# A minibinder for a Microgenomates HIT domain protein

The target was a HIT domain-containing protein from the Microgenomates group. Its site lay across two helices and the end of the chain, where small hydrophobic side chains were bordered by arginine and lysine. The starting binder had 94 residues. All structures came from modelling, and binding effects were predicted by assessing the modelled interfaces, with nothing measured.

Target sequence: MPKCIFCSIVQGEEPAQIVYEDPQSLAFLDKYPQSRGHLQLIPKKHYPRIYEIPEMGAFFTVAGRVIRAIIPVLGADHVTIATFGRQVTHAHLWIVPQYDREGEIKEGFGRKTTREEQKELVRALRVALKGV

Starting binder: GLSEEELDRLIEAALRELEKIFKIYEKKGRPPTEEEKERIKEQLRKNLRGYGEDEDVEFVIEVAMKLFSYATSRIGGSYPPASADALPPSLIRN

Modelled complex:
Amino acid sequence: MPKCIFCSIVQGEEPAQIVYEDPQSLAFLDKYPQSRGHLQLIPKKHYPRIYEIPEMGAFFTVAGRVIRAIIPVLGADHVTIATFGRQVTHAHLWIVPQYDREGEIKEGFGRKTTREEQKELVRALRVALKGV
Amino acid sequence: GLSEEELDRLIEAALRELEKIFKIYEKKGRPPTEEEKERIKEQLRKNLRGYGEDEDVEFVIEVAMKLFSYATSRIGGSYPPASADALPPSLIRN
Repeated sequence: MPKCIFCSIVQGEEPAQIVYEDPQSLAFLDKYPQSRGHLQLIPKKHYPRIYEIPEMGAFFTVAGRVIRAIIPVLGADHVTIATFGRQVTHAHLWIVPQYDREGEIKEGFGRKTTREEQKELVRALRVALKGV
Repeated sequence: GLSEEELDRLIEAALRELEKIFKIYEKKGRPPTEEEKERIKEQLRKNLRGYGEDEDVEFVIEVAMKLFSYATSRIGGSYPPASADALPPSLIRN
């Protein structure tokens, strides 16, 4: 059985800054964010790619609720969403807040967040997403 | 700082108060003015006194008011005007 890092996060075996959770999905801060507040939204069940989620519409409904809550809290201009699958084969949606129109989103590493940056951000996001 | 349970209680109390107020503005068919938002914040401060230290209460109020302002800005119309056909009708209700 292959070890999936996102399954390990769901099971509590890998640390992550979880900011949203419901029975089917989980959102956590990217450790190497492309922007302030870059989240990963994943199904709790392991599907290799986002288009293999049986209730894909419901998954994106959750994404929309998350995005609408974080925009005002973060002061984001808009949000870029993207999905990838080469590095981690567990369906995931990048939710990347944008603060100017010249930024580019690329698969790969952003800059690691300091502990202090994460602490205040996690606190704000958990407040924002409590009612989602 | 607050424990996770204390923080959750504070957040839930703030959101319950703002939900009641949201329904008032929903009936009015317009968003609150900036002056009304300041009064709402003062009411929250009063009602949330004792849930934690003033800094924690203020933090939760500031975040909750950003959510409230965003949600109420949609009252009485579509999303901020950009294009007449930009959004599906189902998003207008939310």

In the starting model, binder helix 3 laid F59, V63, K66, L67 and Y70 across the target's A69, P72, V73, R123, A124, V127 and A128. Helix 1 added I11 against target V127 and K130. The binder's E4, D8 and D56 formed salt bridges with target R126, K130 and R123, respectively.

All edits were to the binder. Each variant was built on the current lead, initially the starting design, and its edits were carried forward only if it was predicted to bind better.

## Helix 3 and its surroundings

L15T/F59R/V63L changed a helix 1 leucine with no steady target contact, along with F59, which rested on target R123 and A124, and V63, which sat among target V73, A124, V127 and A128. In the prediction, it appeared to impair binding. The model could not place the variant reliably. An arginine beside target R123 may have been repelled, and leucine may have crowded the valine's space, but neither was tested alone.

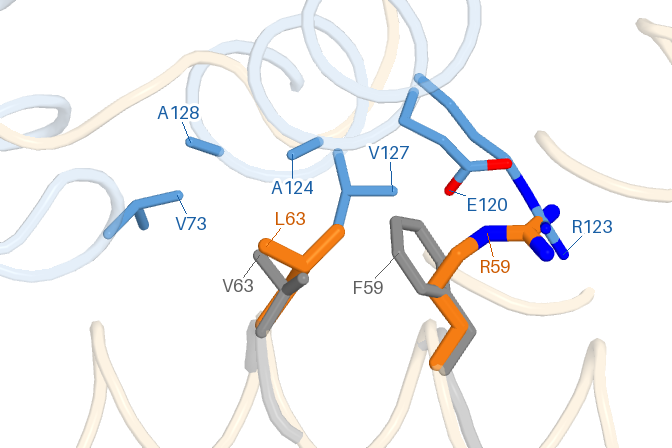
V63L and F59R laid onto the earlier pose near target V73, R123, A124 and V127, with old side chains gray, new ones orange and target residues blue. In every panel, a dashed line is a polar contact in that particular model; the text follows the consensus of the predictions, so the two can differ.

L15W/F59Y enlarged the same helix 1 leucine and added a hydroxyl to the ring lying on target R123 and A124. Predicted binding was worse than that of the current lead, again without a dependable pose. The tryptophan's bulk or the cost of burying a hydroxyl could have been responsible.

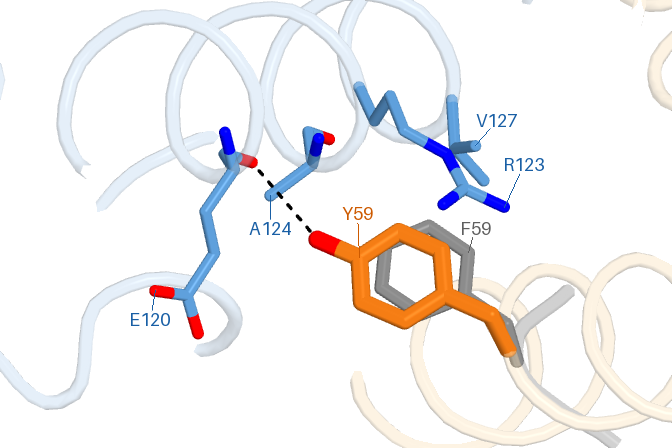
F59Y beside target E120, R123, A124 and V127.

F59T/V63A shrank both helix 3 residues that met target A124. With these edits, predicted binding stayed about where it was, and the lead was unchanged. T59 hydrogen-bonded to target R123, while A63 kept only target A124 and V127. The pose shifted: binder L67 lost target A69 and A128, but binder L7, I11 and L15 gained target R123, R126 and K130, respectively. The hydrogen bond and new helix 1 packing may have offset the losses along helix 3.

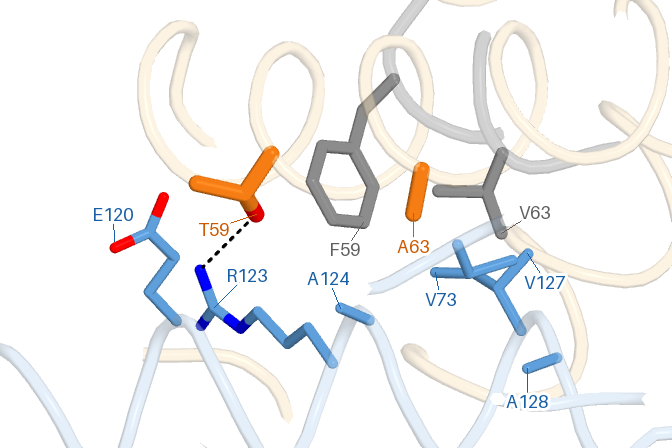
V63A and F59T among target V73, R123, A124, V127 and A128.

A64L/P80W altered a helix 3 alanine and a loop proline, neither in steady contact with the target. The computed effect on binding was favorable, and this variant became the current lead. The pose moved and L64 packed against target V127, while W80 had no steady contact in this model. Extending the hydrophobic surface around V127 was a plausible reason, though the tryptophan could also have contributed.

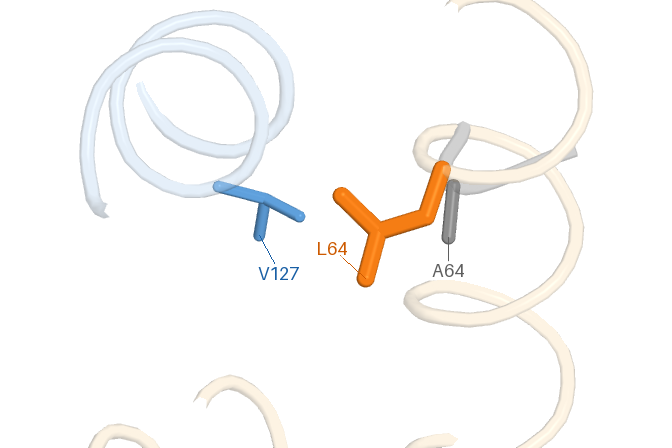
A64L next to target V127.

I24E/L67I/P88F changed two residues without steady contacts, in helix 1 and the loop, together with helix 3's L67, which touched target A69, V73 and A128. In terms of predicted binding, it was an improvement, and all three edits were carried forward. In a shifted pose, I67 packed on target V73 and A128, while E24 and F88 made no steady contact. Isoleucine's branching may have suited this shallow surface, but the contacts offered no clear explanation.

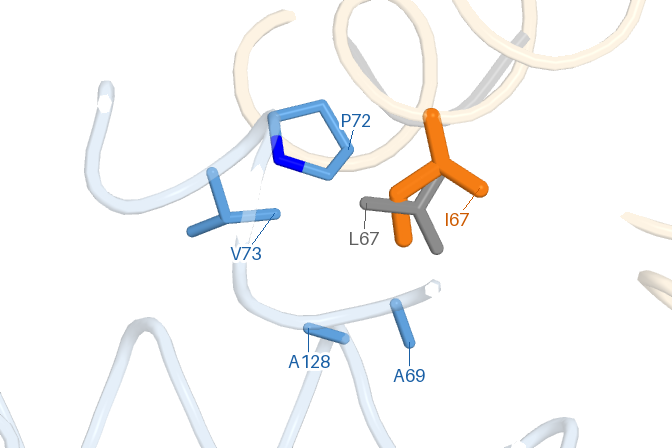
L67I among target A69, P72, V73 and A128.

## Helix 1 and the margins of the site

I11V/E55W shortened the helix 1 isoleucine lying on target V127 and K130 and replaced a helix 3 glutamate that had no steady contact. The variant was expected to lose a great deal of affinity. V11 kept target K130 but no longer reached V127, and W55 only grazed target R123. Binder E4 gained a salt bridge to target K130. That gain apparently could not make up for thinner packing on V127, the loss of an acid near a basic surface, or both.

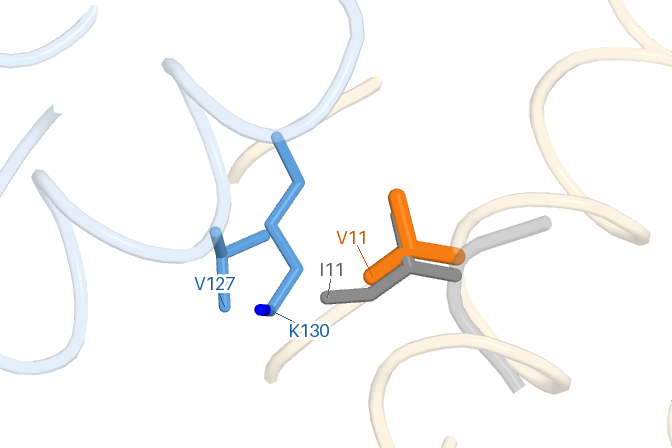
I11V beside target V127 and K130.

F59A/P81L removed the ring that by now covered target R123, A124 and V127, and changed a loop proline without steady contacts. This appeared to impair predicted binding severely, and no trustworthy pose emerged. Alanine offered neither phenylalanine's surface nor the hydrogen bond seen with threonine, which may have mattered. The leucine could also have disturbed the loop.

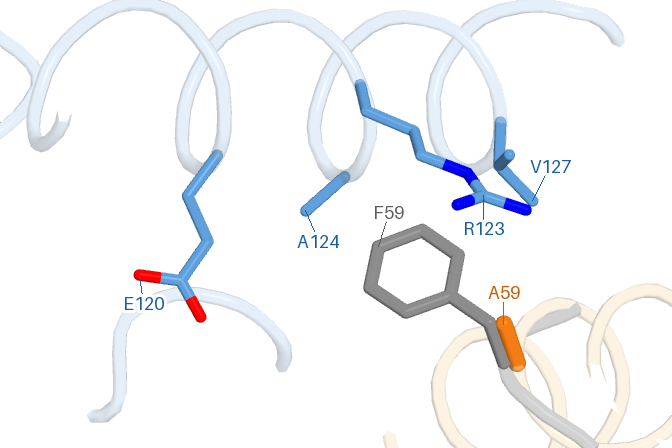
F59A facing target E120, R123, A124 and V127.

L15Q/Q43E changed the helix 1 leucine, now brushing target G131, and a helix 2 glutamine with no steady contact. Modelled binding was better than that of the current lead, so both edits were kept. Q15 lightly touched target K130, and E43 had no steady partner. Extra negative charge might have suited the basic site from a distance, but such faint contacts did not explain the gain.

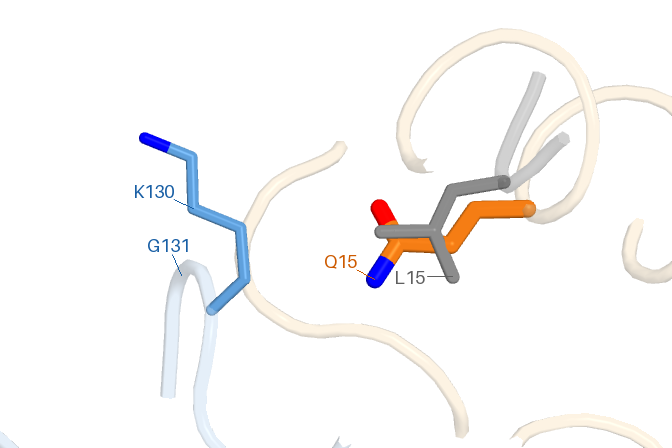
L15Q near target K130 and G131.

Q15L/A86D restored leucine in place of the glutamine grazing target K130 and put an acid at a loop position without steady contacts. With this pair, predicted binding went down. L15 again brushed target G131, and D86 made only marginal contact with target R65 and R68. The acid formed no salt bridge despite approaching the arginines, and the cause of the decline was unclear.

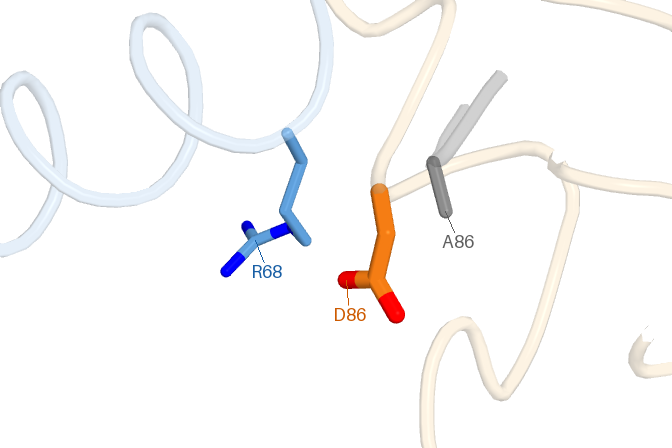
A86D near target R68.

## Helix 3 around the target's P72 and V73

K66I/Y70S replaced the helix 3 lysine lying on target P72 and V73 and the tyrosine lying on target I71 and P72. The computed effect was strongly unfavorable. I66 retained the lysine's partners, but S70 touched only target P72, and binder V63 lost target V73. Serine probably left much of this hydrophobic patch uncovered. Isoleucine may also have fitted less well than lysine, whose flexible chain can lie on a nonpolar surface with its charge in water.

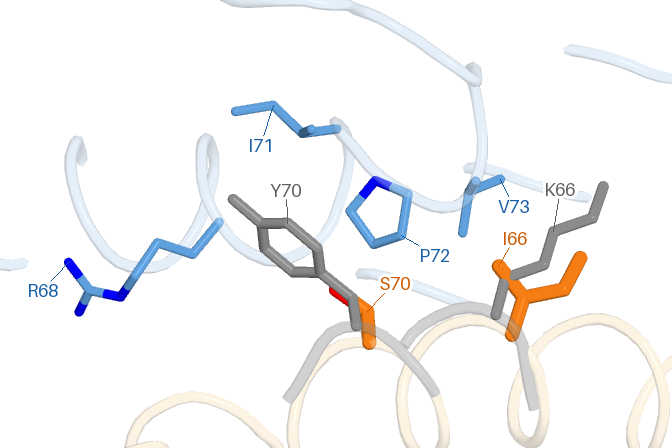
K66I and Y70S beside target R68, I71, P72 and V73.

V63L/P89Y enlarged the valine nestled among target V73, A124, V127 and A128, and the loop proline that skimmed target R65, G131 and V132. For predicted binding, it was a large step backward, with no reliable placement of the binder. Both variants containing V63L had now fared poorly, whereas the one with alanine there had held level. That suggested limited room at position 63, although each had carried other edits.

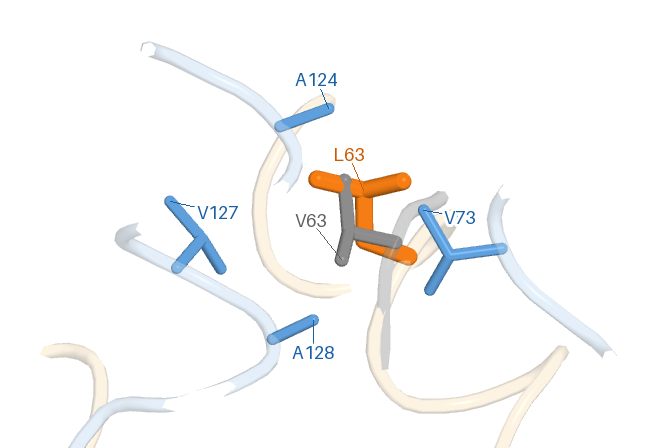
V63L among target V73, A124, V127 and A128.

## Helix 1 along the target's V127 and K130

I11V/E55Y again trimmed the isoleucine on target V127 and K130, this time with tyrosine replacing the noncontacting glutamate. The variant was predicted to lose affinity. As before, V11 gave up target V127 and the new aromatic residue scarcely reached target R123. The shared loss of packing could have contributed to both declines. This one was smaller than with E55W, so the residue at position 55 evidently mattered too.

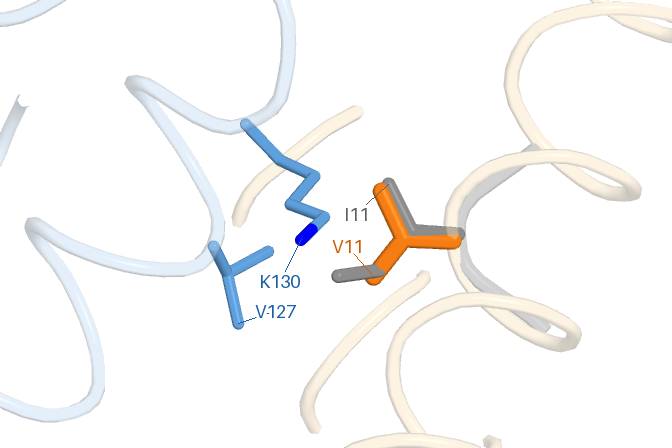
I11V alongside target V127 and K130.

L7F/Q15L/A86D combined the earlier pair, at the glutamine near target K130 and the noncontacting loop alanine, with an edit to a helix 1 leucine that also lacked steady contacts. In the model, it appeared to weaken binding. The pose shifted and F7 packed on target V127, while L15 grazed target K130 and G131 and D86 had no steady partner. Additional contact with V127 was thus not enough to turn Q15L/A86D into a gain.

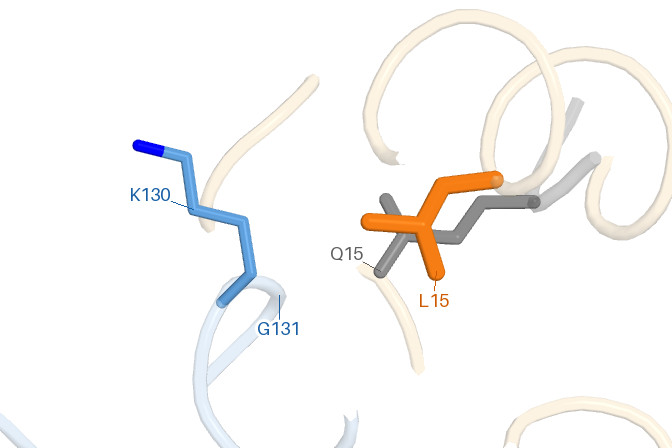
Q15L near target K130 and G131.

## Helix 3 and the binder's C-terminal loop

V60M/K66L changed two helix 3 residues, the valine touching target V127 and the lysine across target P72 and V73. Predicted binding was far worse than that of the current lead, and the pose was too uncertain to interpret. Methionine may have been too long for a spot that valine already filled, or leucine may have been a poor substitute for lysine's slender, charged side chain.

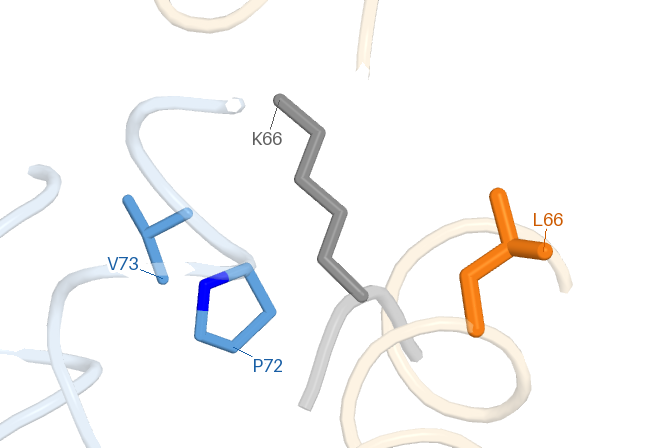
K66L beside target P72 and V73.

V57G/I67F/P89I altered a helix 3 valine without steady contacts, the isoleucine now touching target A69, V73 and A128, and the proline skimming target R65, G131 and V132. With these edits, predicted binding fell sharply, and the model found no convincing pose. Glycine can destabilize a helix, phenylalanine may have overfilled the space, and removing proline can loosen a loop. Their effects could not be separated.

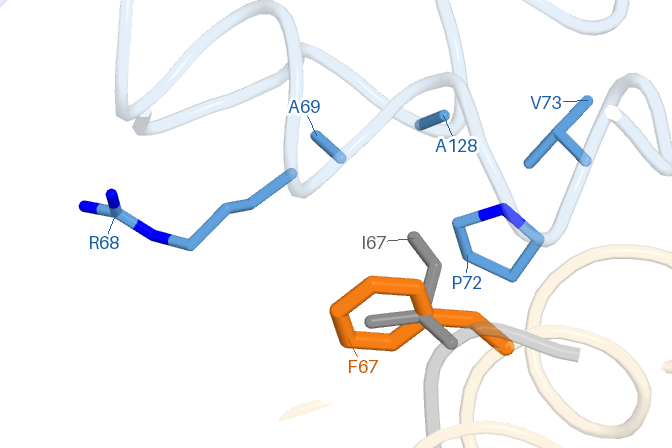
I67F among target R68, A69, P72, V73 and A128.

Q15L/A86D/L87V revisited the glutamine grazing target K130 and the loop alanine, and also shortened the adjacent leucine. Neither loop residue had a steady target contact. The computed verdict was favorable, and the variant became the current lead. L15 now packed on target G131, V87 lightly touched the same residue, and D86 had no steady partner. Since Q15L/A86D alone had done worse on the same lead, L87V made the difference in this combination. The smaller side chain may have let helix 1 and the loop settle around the end of the target chain.

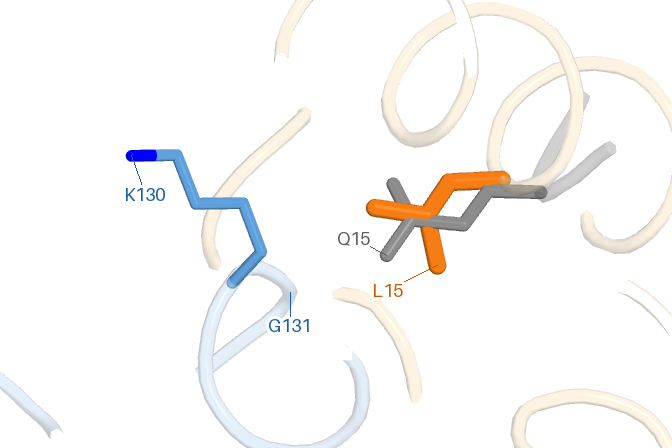
Q15L beside target K130 and G131.

F59K/I67M/W80E replaced the phenylalanine on target R123, A124 and V127, the isoleucine on target A69, V73 and A128, and the loop tryptophan, which in this lead lay against target R68. In terms of predicted binding, it was a major setback, leaving no credible pose. Lysine, like arginine earlier, would have brought positive charge close to target R123. Lost packing at positions 67 and 80 was also possible, and any attraction between E80 and target R68 was evidently insufficient.

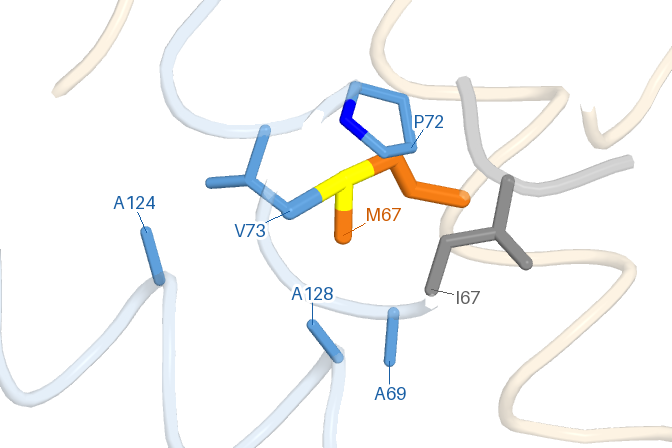
I67M among target A69, P72, V73, A124 and A128.

K66M/P89E changed the lysine on target P72 and V73 and the proline now packed against target R65, G131 and V132. The variant was expected to lose much of its affinity, and it could not be positioned with confidence. Methionine kept a flexible chain but removed the charge, while glutamate gave up the ring that probably shaped the loop. Either could have been the cause.

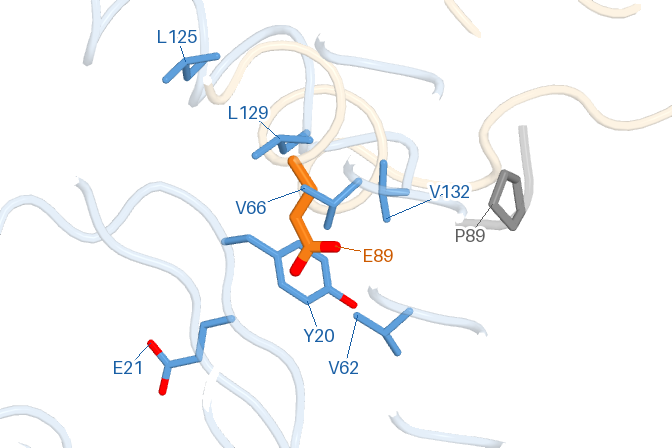
P89E laid onto the earlier pose, with target Y20, E21, V62, V66, L125, L129 and V132 drawn.

## The whole interface

The best design was the lead produced by Q15L/A86D/L87V. It differed from the start by I24E/Q43E/A64L/L67I/P80W/A86D/L87V/P88F, with position 15 back at leucine. It was predicted to bind far better than the starting design, with a confidently modelled interface.

Final binder: GLSEEELDRLIEAALRELEKIFKEYEKKGRPPTEEEKERIKEELRKNLRGYGEDEDVEFVIEVLMKIFSYATSRIGGSYWPASADDVFPSLIRN

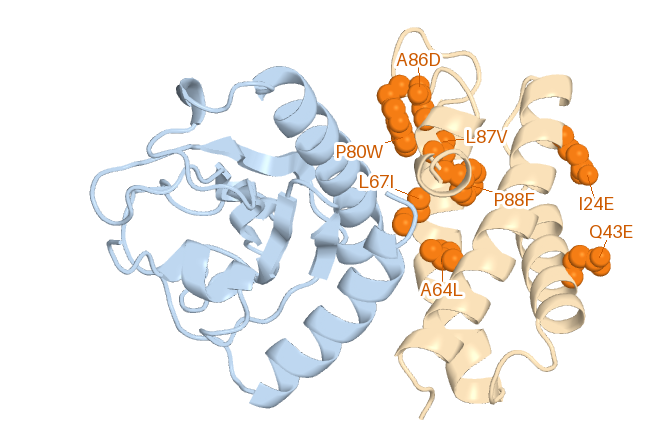
The whole final complex, with the target pale blue, the binder pale orange and side chains that differ from the start as orange spheres.

The predictions favored a closely fitted hydrophobic face on binder helix 3. It had compact V63 among the target's V73, A124, V127 and A128, I67 over A69, V73 and A128, and aromatic F59 across R123, A124 and V127. Binder V60, L64 and I11 completed the aliphatic cover of target V127. On the other side, the long chain of K66 and the ring of Y70 covered the target's I71 to V73.

At the rim, the preferred design paired acidic D8 and D56 with target K130 and R123, and laid W80 against target R68. Binder L15 and P89 packed around the target's C-terminus, with nearby position 87 favoring valine over leucine. Binder S90 and R93 hydrogen-bonded to the backbone of target G131 and V132, although R93 also sat close to the like charge of target R65.

The predictions weighed against positive charge or alanine at position 59, larger side chains at 60 and 63, phenylalanine or methionine at 67, and hydrophobic replacements for K66. They also disfavored shortening I11 or Y70, putting aromatics at 55, and replacing P89. These cautions all came from combined edits, so they apply less certainly to any one substitution.